# A nanobody against a bacterial core-binding domain

An isoleucine sits on a helix of the target, its greasy side chain flanked in sequence by a lysine and a glutamate. This mix of hydrocarbon and charge marks the site on a bacterial core-binding (CB) domain-containing protein that our 120-residue nanobody faces. Every structure and binding outcome here is a computed prediction, with nothing measured in an assay.

The target: MLLSDAAKSYEADKKIEGFSAQTLNAYRIQAKLLIDYFGNININKITTLQLKNYLAESSNSLKLSSLSHRIRFLRSLFGWLHEEDIIELNPASKTKKPRVGNGFRNSLLKEKSNI

The starting nanobody: EVQVVESGGGLVQPGGSLRLSCAASGFTLSKNLTKLGWYRQAPGNQHERVAIITAGDKTDYPDSVKGRFTISRDNAKNTGYLQMNSLKSEDTAVYYCAALVRLELPEPYWGQGTQVTVSS

Predicted structure:
């Protein structure tokens, strides 16, 4: 399943659940940003490390509230894909909401930059 | 062809009851249904979901209809249902069913709607 197909099916699920047009539009924006970053690759190729890198690069230019919204979207998308047996493993299960301050951003980078 | 078709709408007095049906064709509820929902739209309003049922028969309702409306399905008849009790004038709307159906990928299918009018 390509990332674009996953995003389309996710939006269909949230529309069936009765999410507002404003919420669906916010999800489309987040899905587009995700596709812009990864390209339209197979959803099974996205790893926890790659999601952490996506969030770390985003956090350089975002307020903490915007970063929290993006983390919530990723958890919702990949959680749903896992619940529906579309993916075997949930790569977003270990992503966490940021705490107040900069510690979250540094934690993401330190775990993966072992020299 | 994959489709869902609503029936059972009509005119009813306040406090009355109706049962809406959502007949599925081109797929089977027991094998292919991910979720089935009921929605309503009154003139000038956006769609409001009034019930949802999952493949595992988990249900959910907004507070506006909770305790009055019941969603169900009958896999043998390939049909979903919305039982509407204690109807009020504010329940007047066009009611739609929709199914999220997985043959290969989850895709939505919407019915054309059935009118429910609650009037004294």
């Amino acid at each position: 399943m390509l990332l674009s197909d996953a995003a389309k099916s996710y939006e269909a699920d949230k529309k069936i659940e009765g999410f507002s047009a404003q919420t669906l539009n916010a999800y489309r924006i987040q899905a587009k940003l995700l596709i812009d970053y990864f390209g339209n690759i197979n959803i099974n190729k996205i790893t926890t490390l790659q999601l952490k890198n996506y969030l770390a690069e985003s956090s350089n230019s975002l307020k903490l509230s915007s970063l929290s919204h993006r983390i919530r979207f990723l958890r919702s998308l990949f959680g749903w894909l896992h619940e529906e047996d579309i993916i075997e493993l949930n790569p977003a299960s270990k992503t966490k909401k940021p705490r107040v301050g900069n510690g979250f951003r540094n934690s993401l980078l330190k775990e993966k930059s072992n020299i | 062809e994959v489709q869902v078709v609503e029936s059972g709408g009509g005119l009813v007095q306040p406090g009355g009851s109706l049962r809406l049906s959502c007949a599925a064709s081109g797929f089977t509820l027991s094998k292919n249904l991910t979720k089935l929902g009921w929605y309503r739209q009154a003139p000038g309003n956006q769609h409001e979901r009034v019930a949802i049922i999952t493949a595992g028969d988990k249900t959910d309702y907004p507070d506006s209809v909770k305790g009055r409306f019941t969603i169900s399905r009958d896999n043998a008849k390939n049909t979903g249902y919305l039982q509407m009790n204690s109807l009020k004038s504010e329940d007047t709307a066009v009611y739609y069913c929709a199914a999220l159906v997985r043959l290969e990928l989850p895709e939505p299918y919407w019915g054309q709607g059935t009118q429910v009018t609650v009037s004294s």

Numbering runs sequentially along each chain and follows no antibody scheme.

The isoleucine is target I16, and at the start binder Y39 and I52 rest against it. Binder K35 forms salt bridges with target D13 and E17, while the nanobody's third binding loop, CDR3, runs along the same helix and reaches target W80, E84 and I86. Each design below makes its replacements in the nanobody, working from the best design so far.

## P106→I

If we introduce P106→I, does binding go down? No, it is predicted to go up, and the replacement is carried forward.

This CDR3 proline lies against target S9, W80 and I86. Isoleucine keeps the W80 contact and a backbone hydrogen bond to S9, but gives up the other packing. The contacts alone don't explain the gain; a backbone freed from proline's ring may settle more comfortably.

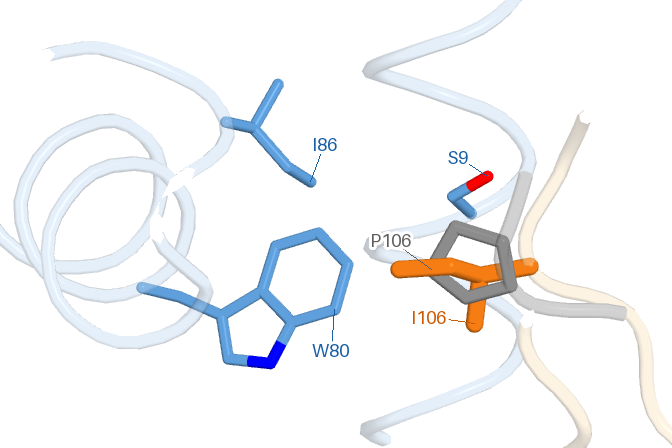
P106→I near target S9, W80 and I86, with the old side chain in gray, the new one in orange and target residues in blue. Here and below, any dashes link polar atoms that lie close in one sampled model; the text follows the consensus of the predictions, so the two can differ.

## R102→H and I106→E

True or false: R102→H with I106→E strengthens binding? False; predicted binding is far weaker.

Beforehand, binder R102 hydrogen-bonds to the backbone of target E84, and binder I106 leans on target W80. The variant cannot be placed reliably, so its contacts are unknown. Glutamate plausibly suits an aromatic patch with acidic neighbors poorly, but either CDR3 replacement could be responsible.

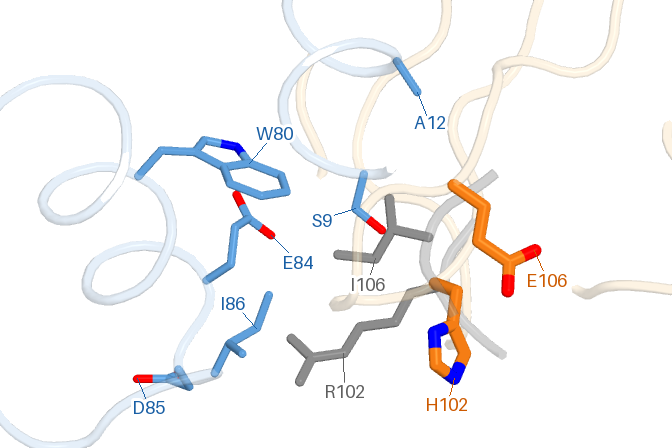
I106→E and R102→H, laid onto the earlier design's pose, near target S9, W80, E84 and D85.

## T34→R and E107→A

Is the design with T34→R and E107→A worth pursuing? Yes, it is predicted to bind better, and both replacements stay.

In CDR1, threonine only grazes target E84, whereas the longer, positive arginine forms a salt bridge with it. Binder R49, in the framework, also gains a salt bridge to target E17. CDR3 position 107 makes no lasting contact before or after, though shedding a negative charge may help near an acidic surface. The two contributions can't be separated here.

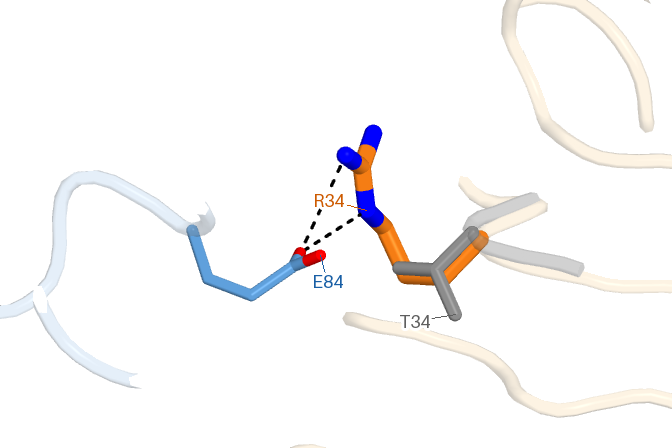
T34→R beside target E84.

## K35→S and P108→L

Does binding rise after K35→S and P108→L? No, the prediction falls sharply.

In CDR1, serine still touches target I16 but loses lysine's salt bridges to D13 and E17. Binder R49 and I52 also lose interactions with target E17. In CDR3, leucine meets target K15 and I16, where proline meets A12 and I16. The lost charge pairing is a likely cause, although the bulkier leucine may share the blame.

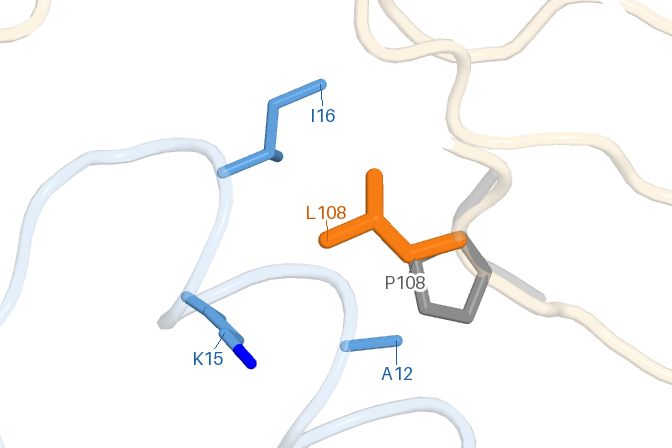
P108→L with target A12, K15 and I16.

## P108→G

Suppose we are deciding whether to order P108→G: does it bind better or worse than the best design so far? Better, according to the prediction, so glycine is carried forward.

Proline presses on target A12 and I16, while glycine merely brushes A12. Binder W110, in the framework, now reaches target I16. Removing the rigid ring may let the end of CDR3 relax and bring the tryptophan closer.

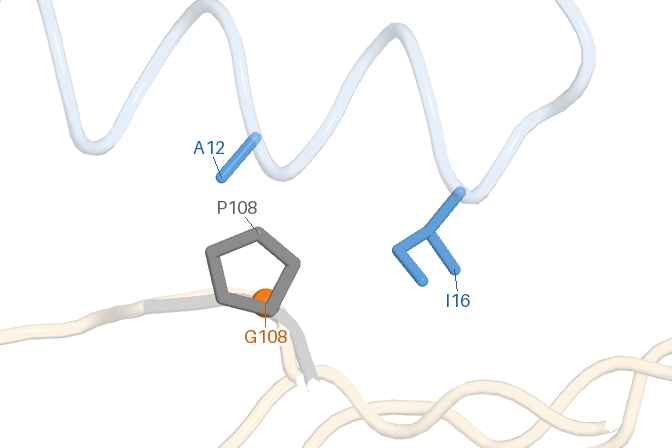
P108→G beside target A12 and I16.

## G108→S

Does introducing G108→S lower binding? No, predicted binding holds steady, and glycine stays.

Serine restores packing against target A12 and I16 with no clear benefit. That suggests a small residue free of proline's constraint matters more here than direct contact does.

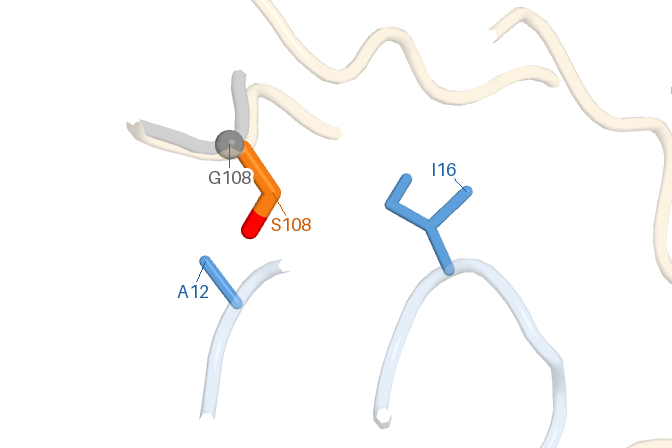
G108→S beside target A12 and I16.

## A98→S

Is it true that A98→S strengthens binding? No, modelled binding gets weaker.

At the base of CDR3, alanine scarcely reaches target I16. Serine sits against it, while binder K35 loses its own contact with that isoleucine. A hydroxyl may be a poor partner for the hydrocarbon, which cannot replace its hydrogen bonds to water.

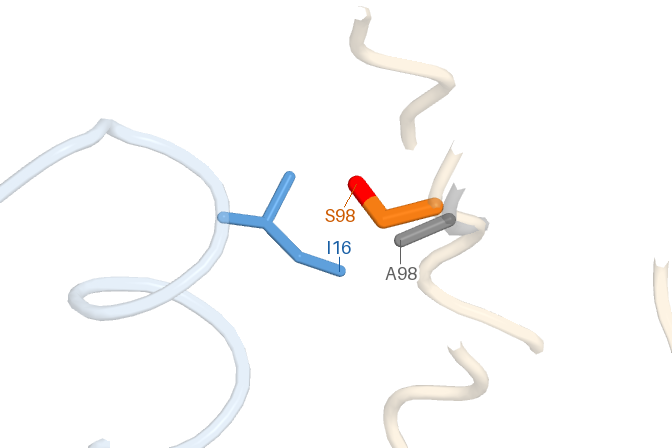
A98→S next to target I16.

## I52→P

Is I52→P worth pursuing? Not for binding, which is predicted to be about the same, so isoleucine stays.

Proline gives up this CDR2 position's packing on target I16 and E17. Binder R49 also lets go of target E17, and binder K35 of target I16. In exchange, binder D57 gains packing and a backbone hydrogen bond with target E17, despite their like charges. The new contacts may offset the losses, but they don't clearly account for the tie.

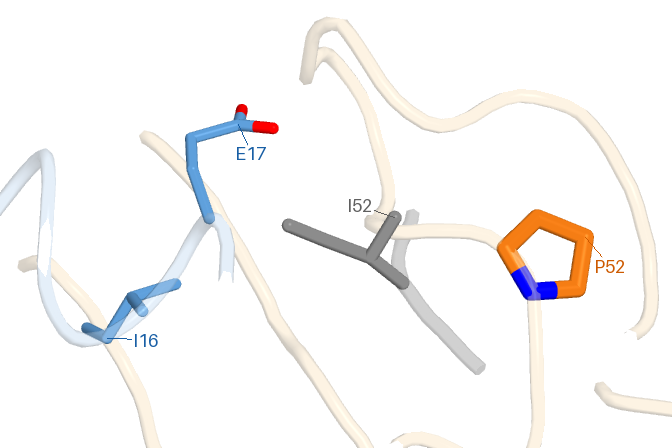
I52→P with target I16 and E17.

## A99→L and I106→V

Do A99→L and I106→V together raise binding? No, computed binding falls.

Position 99 in CDR3 only skims target I16 with either side chain. Valine keeps the hydrogen bond to target S9 and the W80 contact, and adds packing on S9. Binder A98 gains contact with target I16 and binder R102 with the target D85 backbone, but binder W110 comes off I16. That loss may outweigh the gains, though it can't be assigned to either replacement.

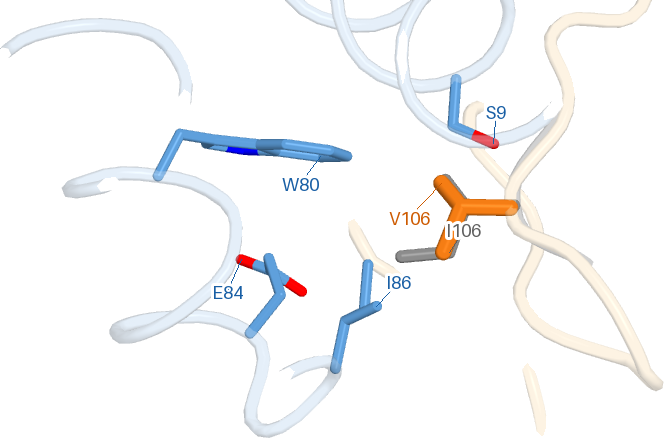
I106→V among target S9, W80, E84 and I86.

## L100→Q

Would ordering L100→Q get us a better or worse binder than the best design so far? Far worse, the prediction says.

This CDR3 leucine lies across target A12, D13 and I16. Glutamine still touches the latter two and adds a hydrogen bond to D13, but loses A12. The new bond probably cannot repay the cost of putting a polar amide against a largely nonpolar patch.

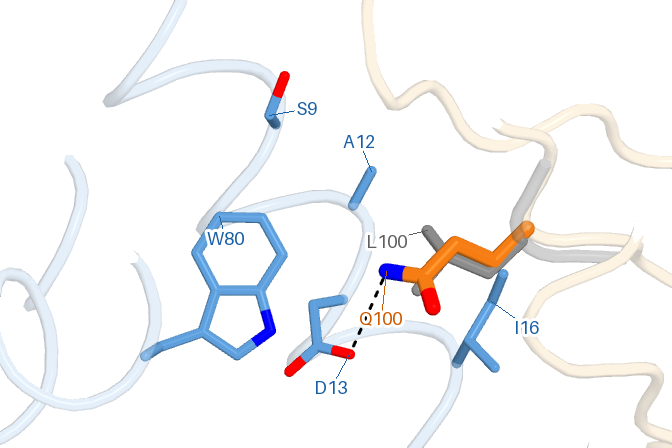
L100→Q with target residues including A12, D13 and I16.

## I52→H

If we make I52→H, does binding drop? Yes, it is predicted to drop steeply.

Isoleucine covers target I16 and E17, whereas histidine hardly meets E17. Binder K35 and W110 both lose target I16, although binder A98 gains it and binder R49 adds packing on target E17. Since proline is tolerated here, losing isoleucine is unlikely to be the whole story. The larger, polar ring may unsettle the surrounding interface.

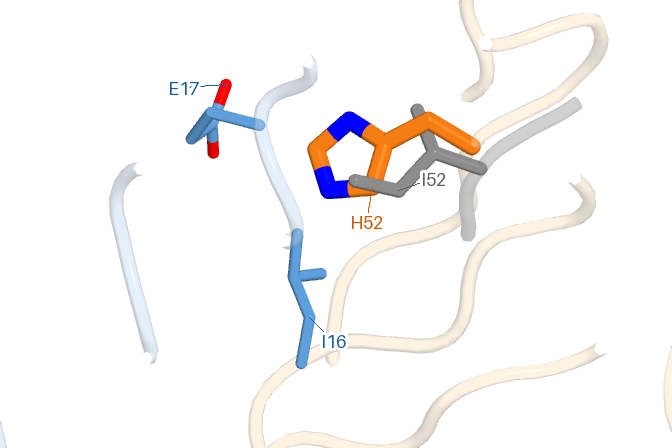
I52→H with target I16 and E17.

## L29→F and A107→T

True or false: L29→F with A107→T improves binding? False; the prediction is essentially unchanged, and neither is kept.

Position 29 in CDR1 has no stable contact as leucine or phenylalanine, and position 107 just grazes target A12 as alanine or threonine. Both seem too peripheral for the added bulk to matter.

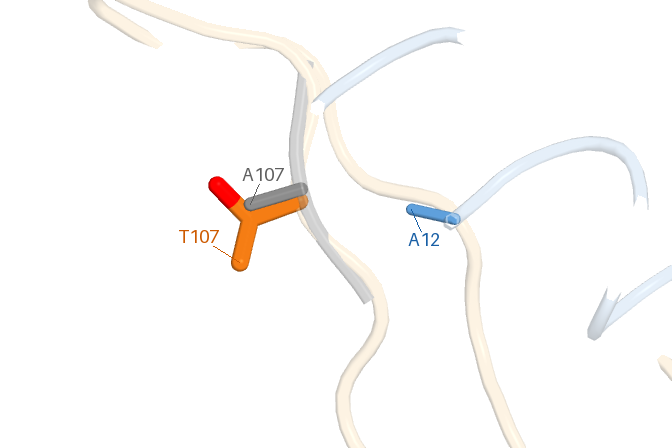
A107→T near target A12.

## A98→S and R102→K

Does the pairing of A98→S and R102→K deserve a follow-up? No, it is expected to bind worse.

Lysine preserves arginine's hydrogen bond to the backbone of target E84. Serine again settles on target I16 as binder K35 loses it. Because A98→S is unfavorable by itself, it could explain this result without any harm from the lysine.

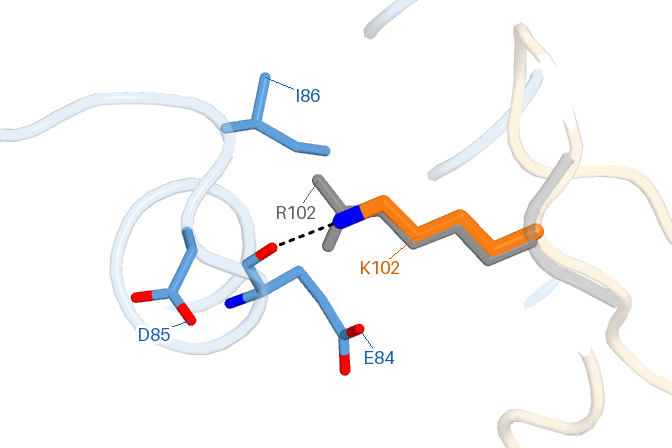
R102→K near target E84, D85 and I86.

## R34→K

Does binding rise with R34→K? No, it stays flat in the prediction, and arginine remains.

Both side chains form the salt bridge with target E84. This position appears to need a positive charge on a long arm, with little preference for the group that carries it.

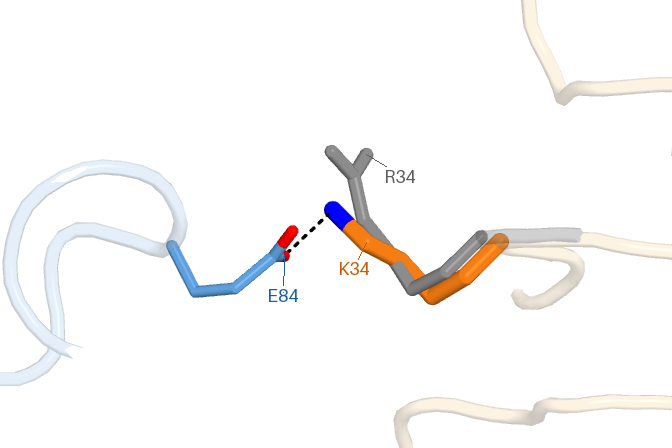
R34→K beside target E84.

## A107→S

If we order A107→S, should we expect better or worse binding than from the best design so far? Neither; it is predicted to be about the same, so alanine stays.

Serine, like alanine, makes only glancing contact with target A12. Its hydroxyl can probably remain in water at this edge of the interface.

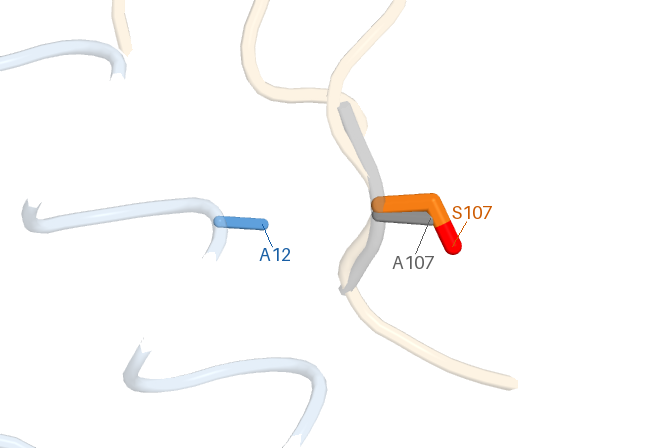
A107→S near target A12.

## L100→T

Does binding go down with L100→T? Yes, modelled binding falls a long way.

Threonine keeps target A12 and I16 but loses leucine's contact with D13. Binder K35 now rests on target D13 and comes close to the like charge of target K14. Shorter and more polar, threonine probably covers the helix poorly. Together with the glutamine result, this points to a need for leucine's nonpolar bulk.

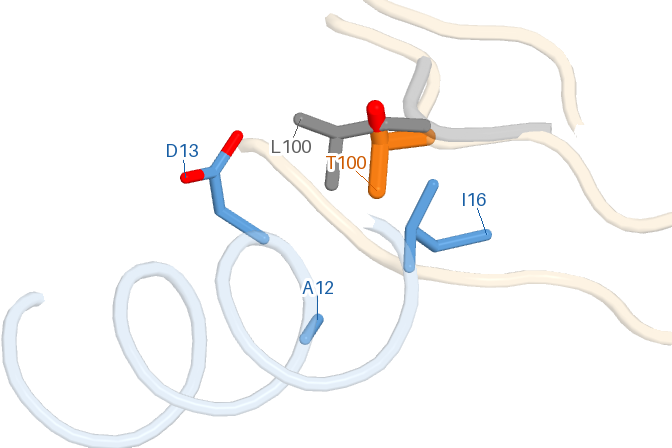
L100→T with target A12, D13 and I16.

## A107→E and G108→A

Is it true that A107→E with G108→A tightens binding? No, computed binding is about level, and neither is adopted.

Glutamate brushes target A12 just as alanine does, while position 108 trades a faint touch on target A12 for packing on I16. Unless the effects cancel, both are tolerated. That hints that T34→R matters more than E107→A in their earlier shared gain.

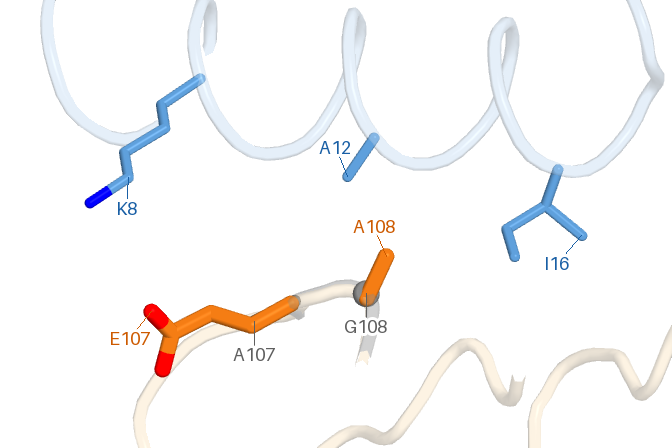
G108→A and A107→E near target K8, A12 and I16.

## L105→F and I106→L

Is L105→F with I106→L worth taking further? No, it is predicted to bind worse.

In CDR3, L105 touches target M1 and D5, while phenylalanine holds only M1. Leucine at 106 keeps isoleucine's backbone hydrogen bond to target S9 and its packing on W80 and E84. The lost contact may be the cost, but a subtler misfit at 106 can't be excluded.

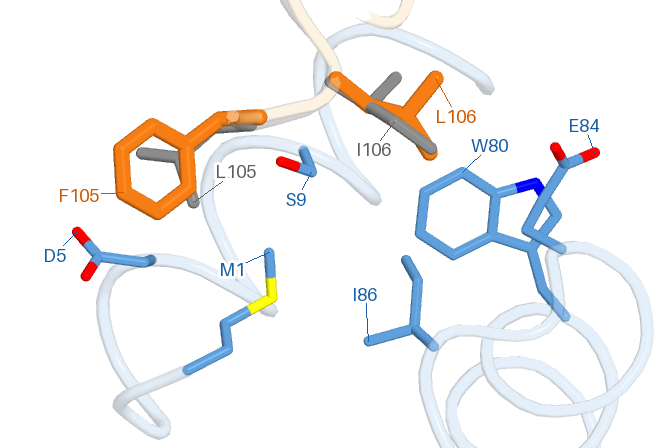
I106→L and L105→F near target M1, D5, S9, W80 and E84.

## The design with T34→R, P106→I, E107→A and P108→G

The best design overall carries these four replacements. It is predicted to bind far better than the start, and its interface is modelled with confidence.

Its sequence: EVQVVESGGGLVQPGGSLRLSCAASGFTLSKNLRKLGWYRQAPGNQHERVAIITAGDKTDYPDSVKGRFTISRDNAKNTGYLQMNSLKSEDTAVYYCAALVRLELIAGYWGQGTQVTVSS

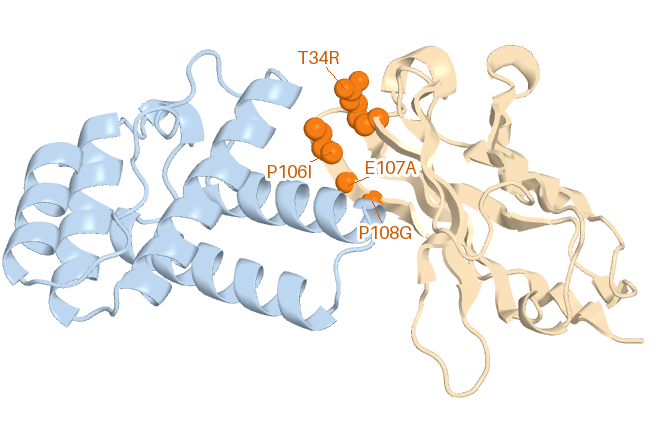
The whole complex, with the target in pale blue, the binder in pale orange and side chains that differ from the start as orange spheres.

## What this target wants from a binder

The predictions favor nonpolar cover around target I16, supplied by binder Y39, I52, L100 and W110. Leucine at 100 has the clearest support, since both polar alternatives fare far worse. Binder Y39 and W110 are never varied, so their roles rest on modelled contacts.

Around that patch, the predictions favor positive side chains facing the target's acids. Binder K35 pairs with target D13 and E17, binder R49 with target E17, and arginine or lysine at binder position 34 with target E84, whose backbone also accepts a hydrogen bond from binder R102.

Along CDR3, the favored arrangement has leucine at 105, isoleucine at 106 against target W80, and a small residue such as glycine or serine at 108. Position 107 is permissive. The binder choices to avoid are polar residues at 100, histidine at 52 and serine at 98. Removing the charge at 35 or adding an acid at 106 also looks risky, though each is seen only alongside another replacement.